Nanobody design against small ribosomal subunit protein uS8

Target, uS8 from Bilateria (possibly a single domain): MVRMNVLADALKCPARPCSKVIVRFLTVMMKHGYIGEFEIIDDHRAGKIVVNLNGRLNKCGVISPRFDVQLKDLEKWQSNLLPSRQFGFIVLTTSAGIMDHEEARRKHTGGKILGFFF

Starting nanobody, numbered sequentially along the chain: QVQLQESGGGLVQAGGSLRLSCAASERTSSLSIMGWFRQAPGREREFLAQIFISDGTTYYAESVKDRTTISRDNAKNTVYLEMNNLNADDTGIYFCAAWKRDDDESGKFKAYWGQGTQVTVSS

Predicted structure:
């Protein structure tokens, strides 16, 4: 079992509902196969999240400040955050929810930068 | 390590304008993006404007785009925020922020914040 505190700290958001943001972020990562399944465990405090790591995840992070991401500028964001254009994902907070940059492009929506993984 | 210093805050009358400056401790050309945020009492920090340093591309929050301008002066390592037609809702602490690409293997950037400058809009 991988220590959840290290991953949660890397994904920690400055906003109060960090567990909700973290869960949505983890869902995007799992959807792309960068992590296995995860589970939320009630420990009578803030709760714990157990994540099954499958060896594909190299790095992730939730970032501040949350600058706006316009789709026309996506290549600039990819060059700043990702090792290459075809490796890794940028995660956005949009009016339609938290999603990766490929889904945001398909839905023709911009948003605020939330984080990345690769 | 980049240090950011805001200036130009203070008391402004409603309907007036503000011009804030953010001086960087190193050349702005070494940064990728700079921007301005604000925080009203009891609220979370709110994005206002950003500028890509390399090509000057700007973006503004919808709520302020019609009265706000972000600009840069690379010779002075400074980014500016001008905002017109101020009202009481513009009262808060205004922060400058920047990203610099981290040289480590992760390809990650580093984020820097200024200490903030208080702007108070009186009626």
């Amino acid at each position: 079992m991988v220590r959840m505190n290290v991953l949660a700290d890397a994904l920690k958001c400055p906003a109060r509902p960090c567990s909700k943001v973290i869960v949505r972020f983890l869902t995007v990562m799992m959807k792309h196969g960068y992590i296995g399944e995860f589970e939320i465990i009630d420990d009578h405090r803030a709760g714990k999240i157990v994540v099954n790591l499958n060896g594909r995840l190299n790095k992730c992070g939730v970032i501040s400040p949350r600058f706006d991401v316009q789709l026309k500028d996506l290549e600039k964001w990819q060059s700043n955050l990702l090792p290459s254009r075809q490796f890794g994902f940028i995660v956005l907070t949009t009016s339609a929810g938290i999603m990766d940059h490929e889904e945001a492009r398909r839905k023709h929506t911009g948003g605020k930068i939330l984080g990345f993984f690769f | 390590q980049v240090q950011l210093q805001e200036s130009g805050g203070g008391l402004v009358q409603a309907g007036g304008s503000l011009r804030l400056s953010c001086a960087a401790s190193e050349r702005t050309s070494s940064l990728s993006i700079m921007g301005w945020f604000r925080q009203a009492p009891g609220r979370e920090r709110e994005f206002l404007a950003q500028i890509f340093i390399s090509d000057g591309t700007t973006y503004y929050a919808e709520s302020v785009k019609d009265r706000t301008t972000i600009s840069r002066d690379n010779a002075k390592n400074t980014v500016y925020l001008e905002m017109n037609n101020l009202n009481a809702d513009d009262t808060g602490i205004y922060f400058c922020a920047a990203w610099k690409r981290d040289d480590d293997e992760s390809g990650k950037f580093k984020a820097y914040w200024g200490q903030g400058t208080q702007v108070t809009v009186s009626s």

All structures and binding outcomes here are computed predictions, not measurements.

The first step mutates binder tyrosine 59 to arginine, in CDR2. The starting design has no reliable pose, so the tyrosine's contacts are unknown. With arginine introduced, predicted affinity rises sharply. Arg59 packs against and hydrogen-bonds to target Gln70 and forms a salt bridge with target Asp73, which probably helps anchor the binder. This becomes the running best.

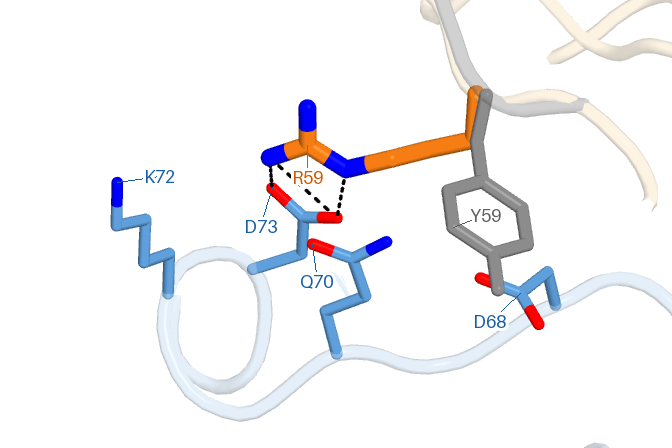
Tyrosine 59 to arginine, with the old side chain gray, the new one orange, and target Asp68, Gln70, Lys72 and Asp73 blue. Only one of the repeated predictions is pictured each time, with dashes for its possible hydrogen bonds; the text counts only contacts that most of the models share.

The next step mutates serine 32 to phenylalanine in CDR1 and alanine 111 to histidine in CDR3. The serine grazes target Asn80, and the alanine target Ser64 and Pro65. Versus the running best, the pair is predicted to bind better. Phe32 covers target Lys76, Trp77 and Asn80, while His111 packs against Ser64 and Pro65 and hydrogen-bonds to the Ser64 backbone. Both plausibly fill empty space, and both carry forward.

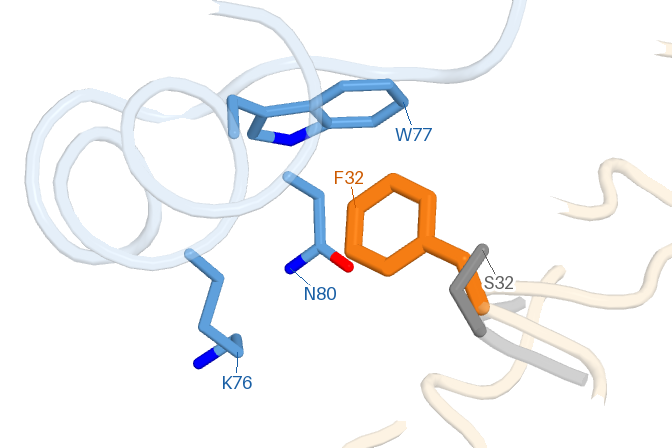
Serine 32 to phenylalanine, beside target Lys76, Trp77 and Asn80.

Phenylalanine 52 to aspartate, in CDR2, comes with histidine 111 to isoleucine. Phe52 rests on target Asp73, Lys76 and Trp77, and His111 holds the target's Ser64 backbone. The pair is notable for greatly impairing predicted binding. No reliable pose emerges. Aspartate would bring like charge near Asp73, and isoleucine's side chain cannot hydrogen-bond, so either could be responsible.

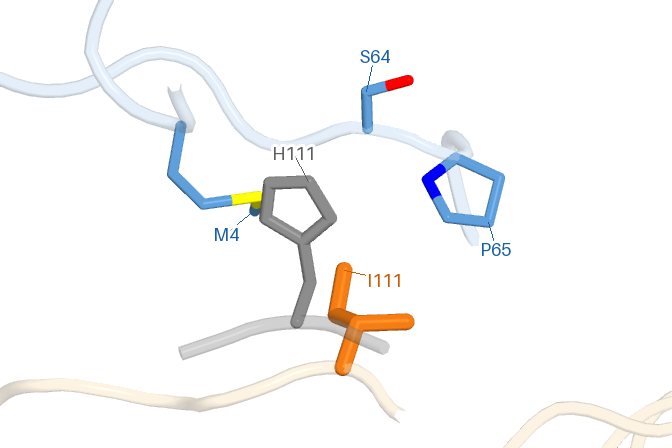
Histidine 111 to isoleucine, with target Met4, Ser64 and Pro65.

Phenylalanine 52 to isoleucine is paired with glutamate 105 to aspartate, in CDR3. The ring lies on the target helix, and the glutamate forms a salt bridge with target Lys59. Introducing both greatly decreases predicted affinity. Ile52 loses target Trp77, Asp105 makes no steady contact, and binder Arg59 trades target Asp73 for Asp68. Both replacements may lack the necessary reach.

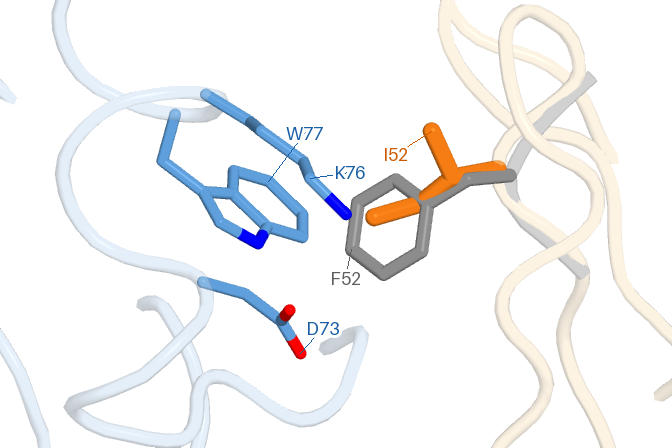
Phenylalanine 52 to isoleucine, beside target Asp73, Lys76 and Trp77.

Next are glycine 107 to tryptophan and histidine 111 to arginine, both in CDR3. The glycine brushes target Lys59, Leu81, Phe116 and Phe118, while the histidine sits on target Ser64 and Pro65. Predicted affinity for this pair is severely compromised. The model finds no dependable pose. Tryptophan may crowd the loop, or arginine may fit poorly where a compact ring sat.

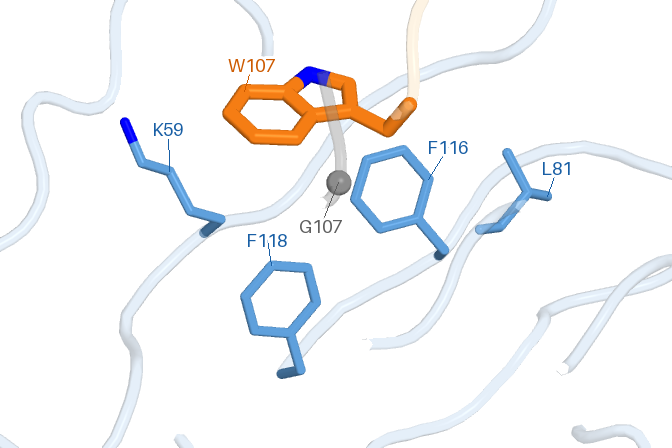
Glycine 107 to tryptophan, near target Lys59, Leu81, Phe116 and Phe118.

Glutamine 50 to isoleucine, in CDR2, accompanies arginine 101 to histidine, in CDR3. Gln50 packs on target Phe67 and Asp68, Arg101 packs on target Asn80, and they hydrogen-bond to the Asp68 and Asn80 backbones respectively. With these mutations, predicted affinity falls steeply. The binder cannot be placed confidently, perhaps because isoleucine has no side-chain donor and histidine is too short.

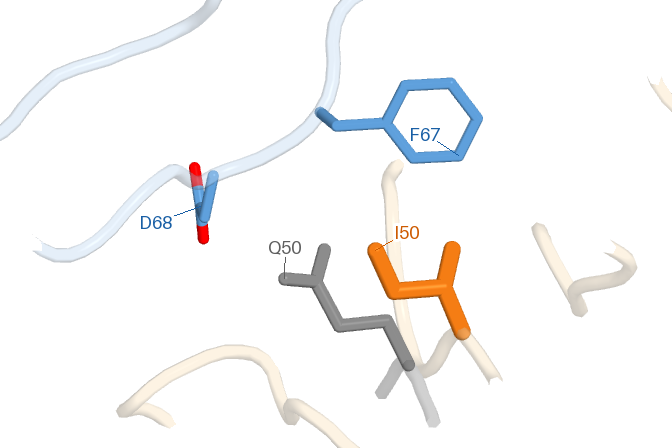
Glutamine 50 to isoleucine, beside target Phe67 and Asp68.

The following step mutates phenylalanine 52 to methionine and aspartate 55 to glutamate, both in CDR2. Phe52 spans target Asp73, Lys76 and Trp77, and Asp55 forms a salt bridge with that lysine. Versus the running best, the variant is predicted to bind far worse. Met52 keeps only Trp77, Glu55 touches Lys76 without the bridge, and binder Arg59 loses its Asp73 bridge. Shape seems to matter here as well as hydrophobicity and charge.

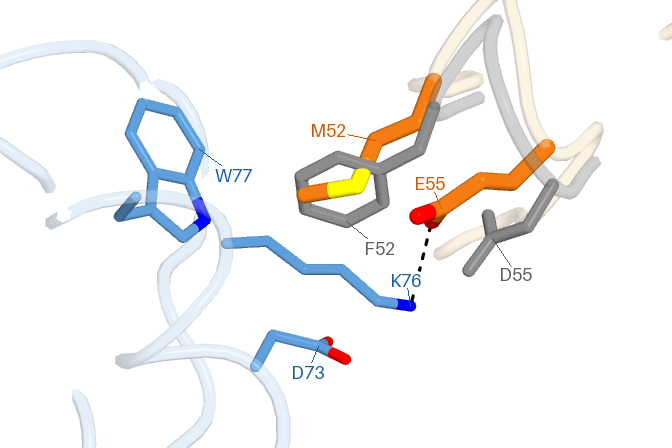
Phenylalanine 52 to methionine and aspartate 55 to glutamate, with target Asp73, Lys76 and Trp77.

Arginine 59 to lysine is combined with glycine 107 to asparagine. The arginine engages target Gln70 and Asp73, close to the like-charged Lys72, and the glycine makes only glancing contacts. This combination stands out for strongly weakening modelled binding. The binder's Lys59 packs on target Asp68 and Gln70 without the hydrogen bond or salt bridge, and Asn107 barely reaches the target. Arginine's broad guanidinium group probably serves two partners better than a single amine can.

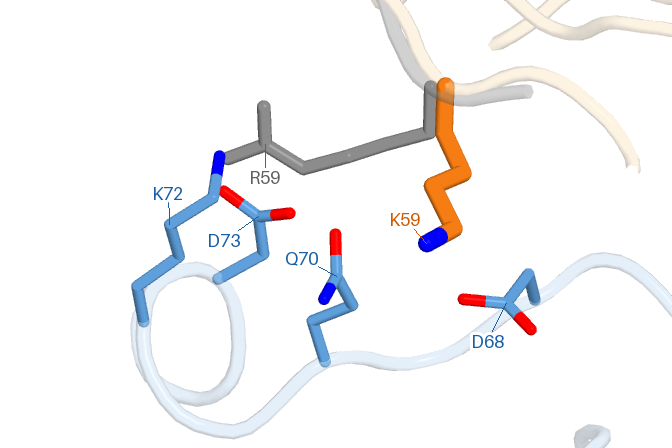
Arginine 59 to lysine, among target Asp68, Gln70, Lys72 and Asp73.

Phenylalanine 32 to isoleucine and phenylalanine 52 to leucine replace the rings that share target Lys76 and Trp77. Introducing them greatly lowers expected affinity. No trustworthy pose remains, suggesting that smaller, branched side chains cover this helix face poorly.

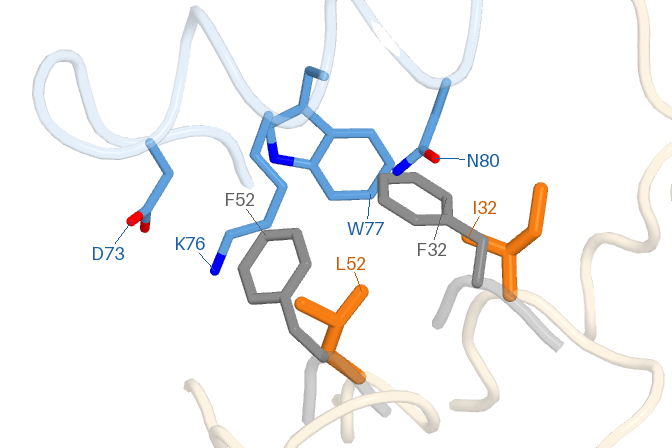
Phenylalanine 32 to isoleucine and phenylalanine 52 to leucine, with target Asp73, Lys76, Trp77 and Asn80.

In CDR3, tryptophan 99 to glycine comes with serine 106 to leucine. Trp99 contacts target Ile63, Pro65, Phe67, Trp77, Leu81 and Ile113 and hydrogen-bonds to the Ser64 backbone. Ser106 skims target Lys59, Leu82, Pro83 and Phe118. Predicted affinity here is heavily compromised. There is no reliable pose. Glycine probably leaves a hydrophobic cavity, though the leucine may also contribute.

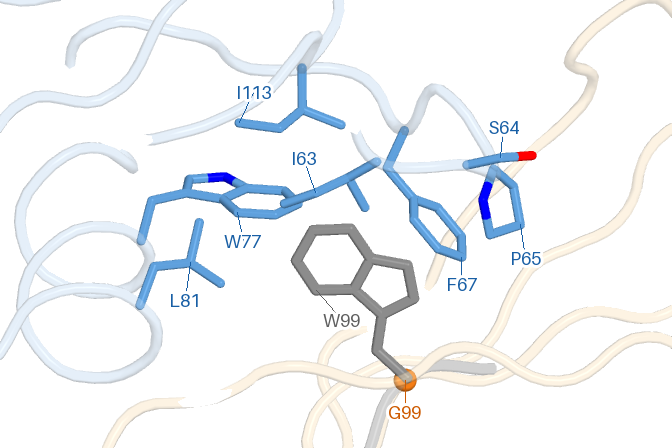
Tryptophan 99 to glycine, laid onto the earlier design's pose, with target Ile63, Pro65, Phe67, Trp77 and neighbors.

Phenylalanine 32 to leucine is tried with phenylalanine 109 to valine, in CDR3. The first ring covers target Lys76, Trp77 and Asn80, and the second target Leu81. With both mutations in place, predicted affinity drops sharply. Val109 still reaches Leu81, but Leu32 keeps only Asn80, and binder Arg59 loses its bridge to target Asp73. Reduced coverage of the helix is a likely cause.

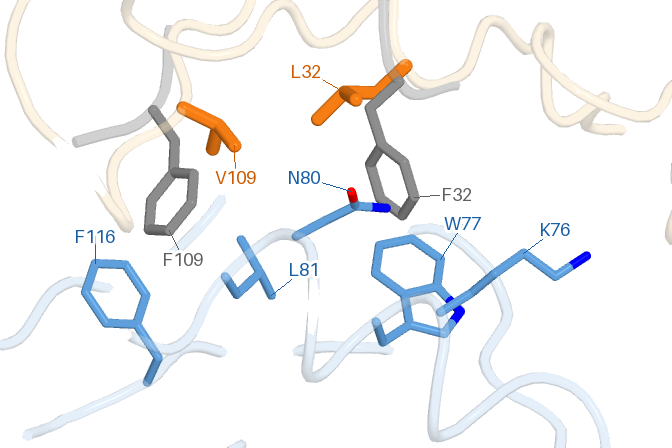
Phenylalanine 32 to leucine and phenylalanine 109 to valine, with target Lys76, Trp77, Asn80, Leu81 and Phe116.

In CDR1, phenylalanine 32 to isoleucine joins isoleucine 33 to valine. Both original residues touch target Trp77, and Ile33 also touches target Phe67. Versus the running best, computed binding is much worse. Ile32 retains only target Asn80 and Val33 only Phe67, so losing both contacts with Trp77 plausibly explains the result.

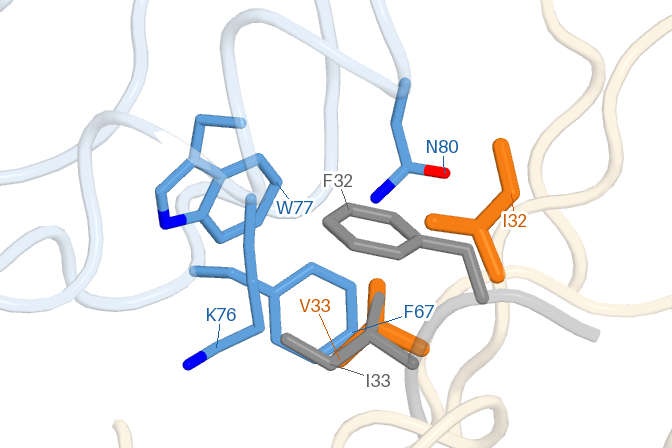
Phenylalanine 32 to isoleucine and isoleucine 33 to valine, with target Phe67, Lys76, Trp77 and Asn80.

Aspartate 55 to tyrosine is paired with alanine 97 to leucine, in CDR3. The aspartate bridges to target Lys76, and the alanine sits against target Pro65. The pair is of interest because it badly impairs predicted binding. The binder has no settled placement. Tyrosine removes the complementary charge, and leucine may be too bulky beside the proline.

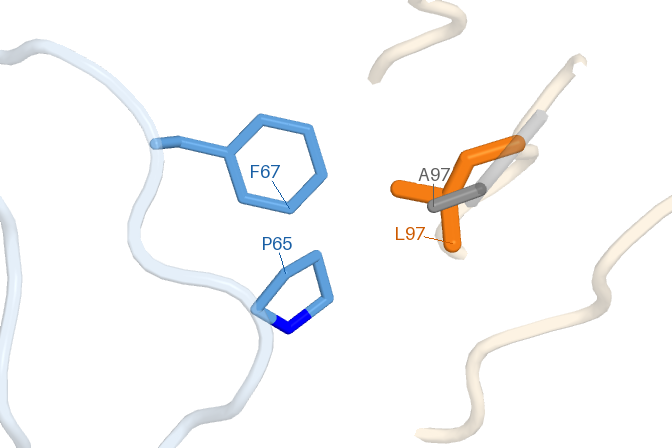
Alanine 97 to leucine, beside target Pro65 and Phe67.

Another step mutates aspartate 55 to serine and glycine 107 to tyrosine. Asp55 pairs with target Lys76, while Gly107 hardly touches the target. Introducing these greatly reduces predicted affinity. Tyr107 packs on target Leu82, Pro83 and Phe118, but Ser55 only grazes Lys76, and binder Trp99 loses its hydrogen bond. The added packing apparently cannot offset the lost salt bridge or possible loop strain.

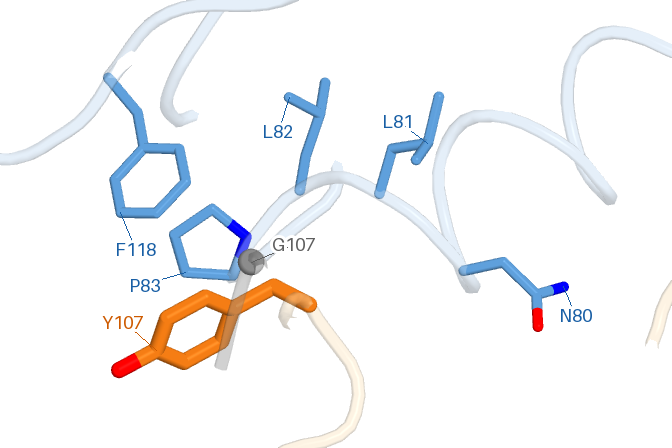
Glycine 107 to tyrosine, with target Asn80, Leu81, Leu82, Pro83 and Phe118.

Isoleucine 33 to histidine comes with phenylalanine 109 to asparagine. Ile33 lies against target Phe67 and Trp77, and Phe109 against target Leu81. Expected affinity for this variant is severely compromised. No convincing pose is found, perhaps because both mutations put polar groups against hydrophobic surface.

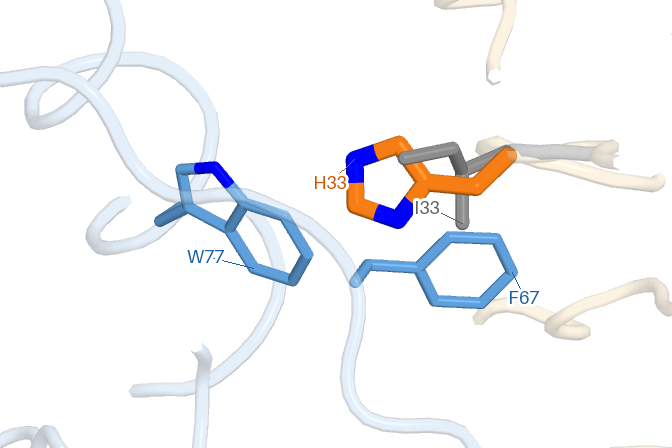
Isoleucine 33 to histidine, laid onto the earlier design's pose, with target Phe67 and Trp77.

Phenylalanine 32 to lysine and isoleucine 33 to proline alter the CDR1 residues that meet at target Trp77. With these introduced, modelled affinity falls steeply. The pose is unresolved. Lysine could repel target Lys76, and proline could distort the loop.

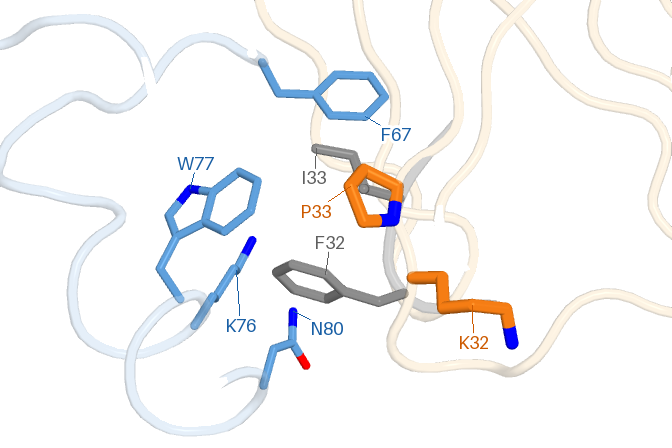
Phenylalanine 32 to lysine and isoleucine 33 to proline, with target Phe67, Lys76, Trp77 and Asn80.

Tryptophan 99 to leucine is combined with aspartate 102 to leucine, in CDR3. Trp99 fills the hydrophobic patch around target Phe67 and bonds to the Ser64 backbone, while Asp102 has no steady contact. Versus the running best, the pair is predicted to bind better. Leu99 keeps target Ile63, Pro65, Phe67 and Trp77, binder His111 gains Ile63, and the binder's framework Trp113 hydrogen-bonds to Ser64. A smaller hydrophobic residue may let its neighbors settle closer. Leu102 makes no steady contact either, so the contacts leave its role unexplained. Both mutations are kept.

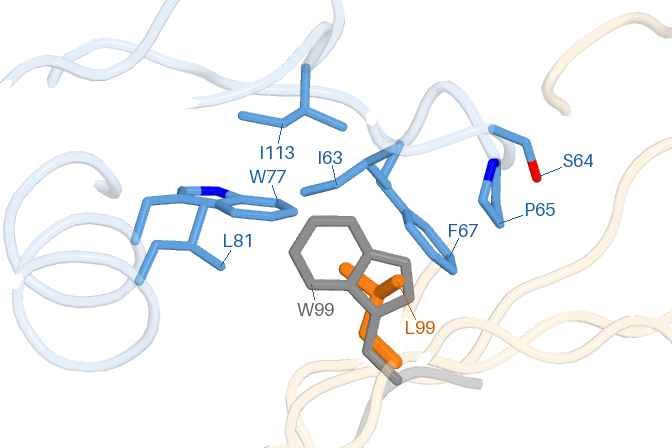
Tryptophan 99 to leucine, with target Ile63, Ser64, Pro65, Phe67, Trp77, Leu81 and Ile113.

This design is the overall best, with a confidently modelled interface and far better predicted binding than the start. It carries Phe32, Arg59, Leu99, Leu102 and His111.

Final sequence: QVQLQESGGGLVQAGGSLRLSCAASERTSSLFIMGWFRQAPGREREFLAQIFISDGTTRYAESVKDRTTISRDNAKNTVYLEMNNLNADDTGIYFCAALKRLDDESGKFKHYWGQGTQVTVSS

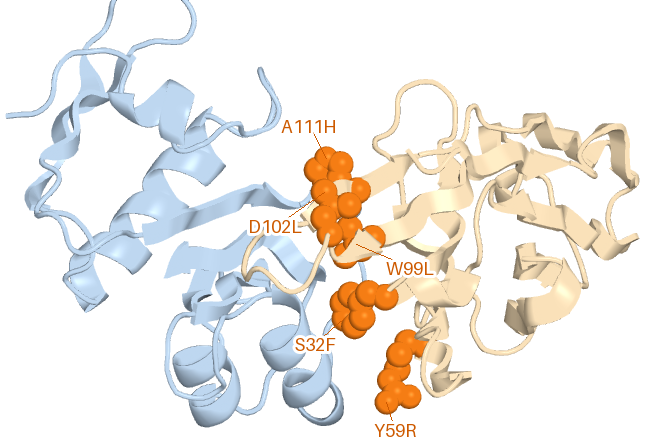
The final complex, with the target pale blue, the binder pale orange and side chains that differ from the start as orange spheres.

The predictions favor phenylalanines at binder positions 32 and 52 over the target helix around Lys76 and Trp77, with Ile33 reaching both Trp77 and Phe67. The target's Ile63 to Phe67 stretch suits hydrophobic packing from binder Leu99, a small Ala97 and framework Phe37, Phe47 and Trp113, while binder Phe109 covers target Leu81. The favored polar anchors are binder Arg59 to target Gln70 and Asp73, binder Asp55 to target Lys76, and binder Gln50 and His111 to the backbones of target Asp68 and Ser64.

The predictions disfavor replacing the rings at 32 and 52, putting polar residues at 33 and 109, emptying position 99, or enlarging 97 or Gly107. Even charge-preserving swaps at 55, 59 and 105 lose their modelled salt bridges. Only tyrosine 59 to arginine is tested alone, so the other preferences are inferences from paired mutations.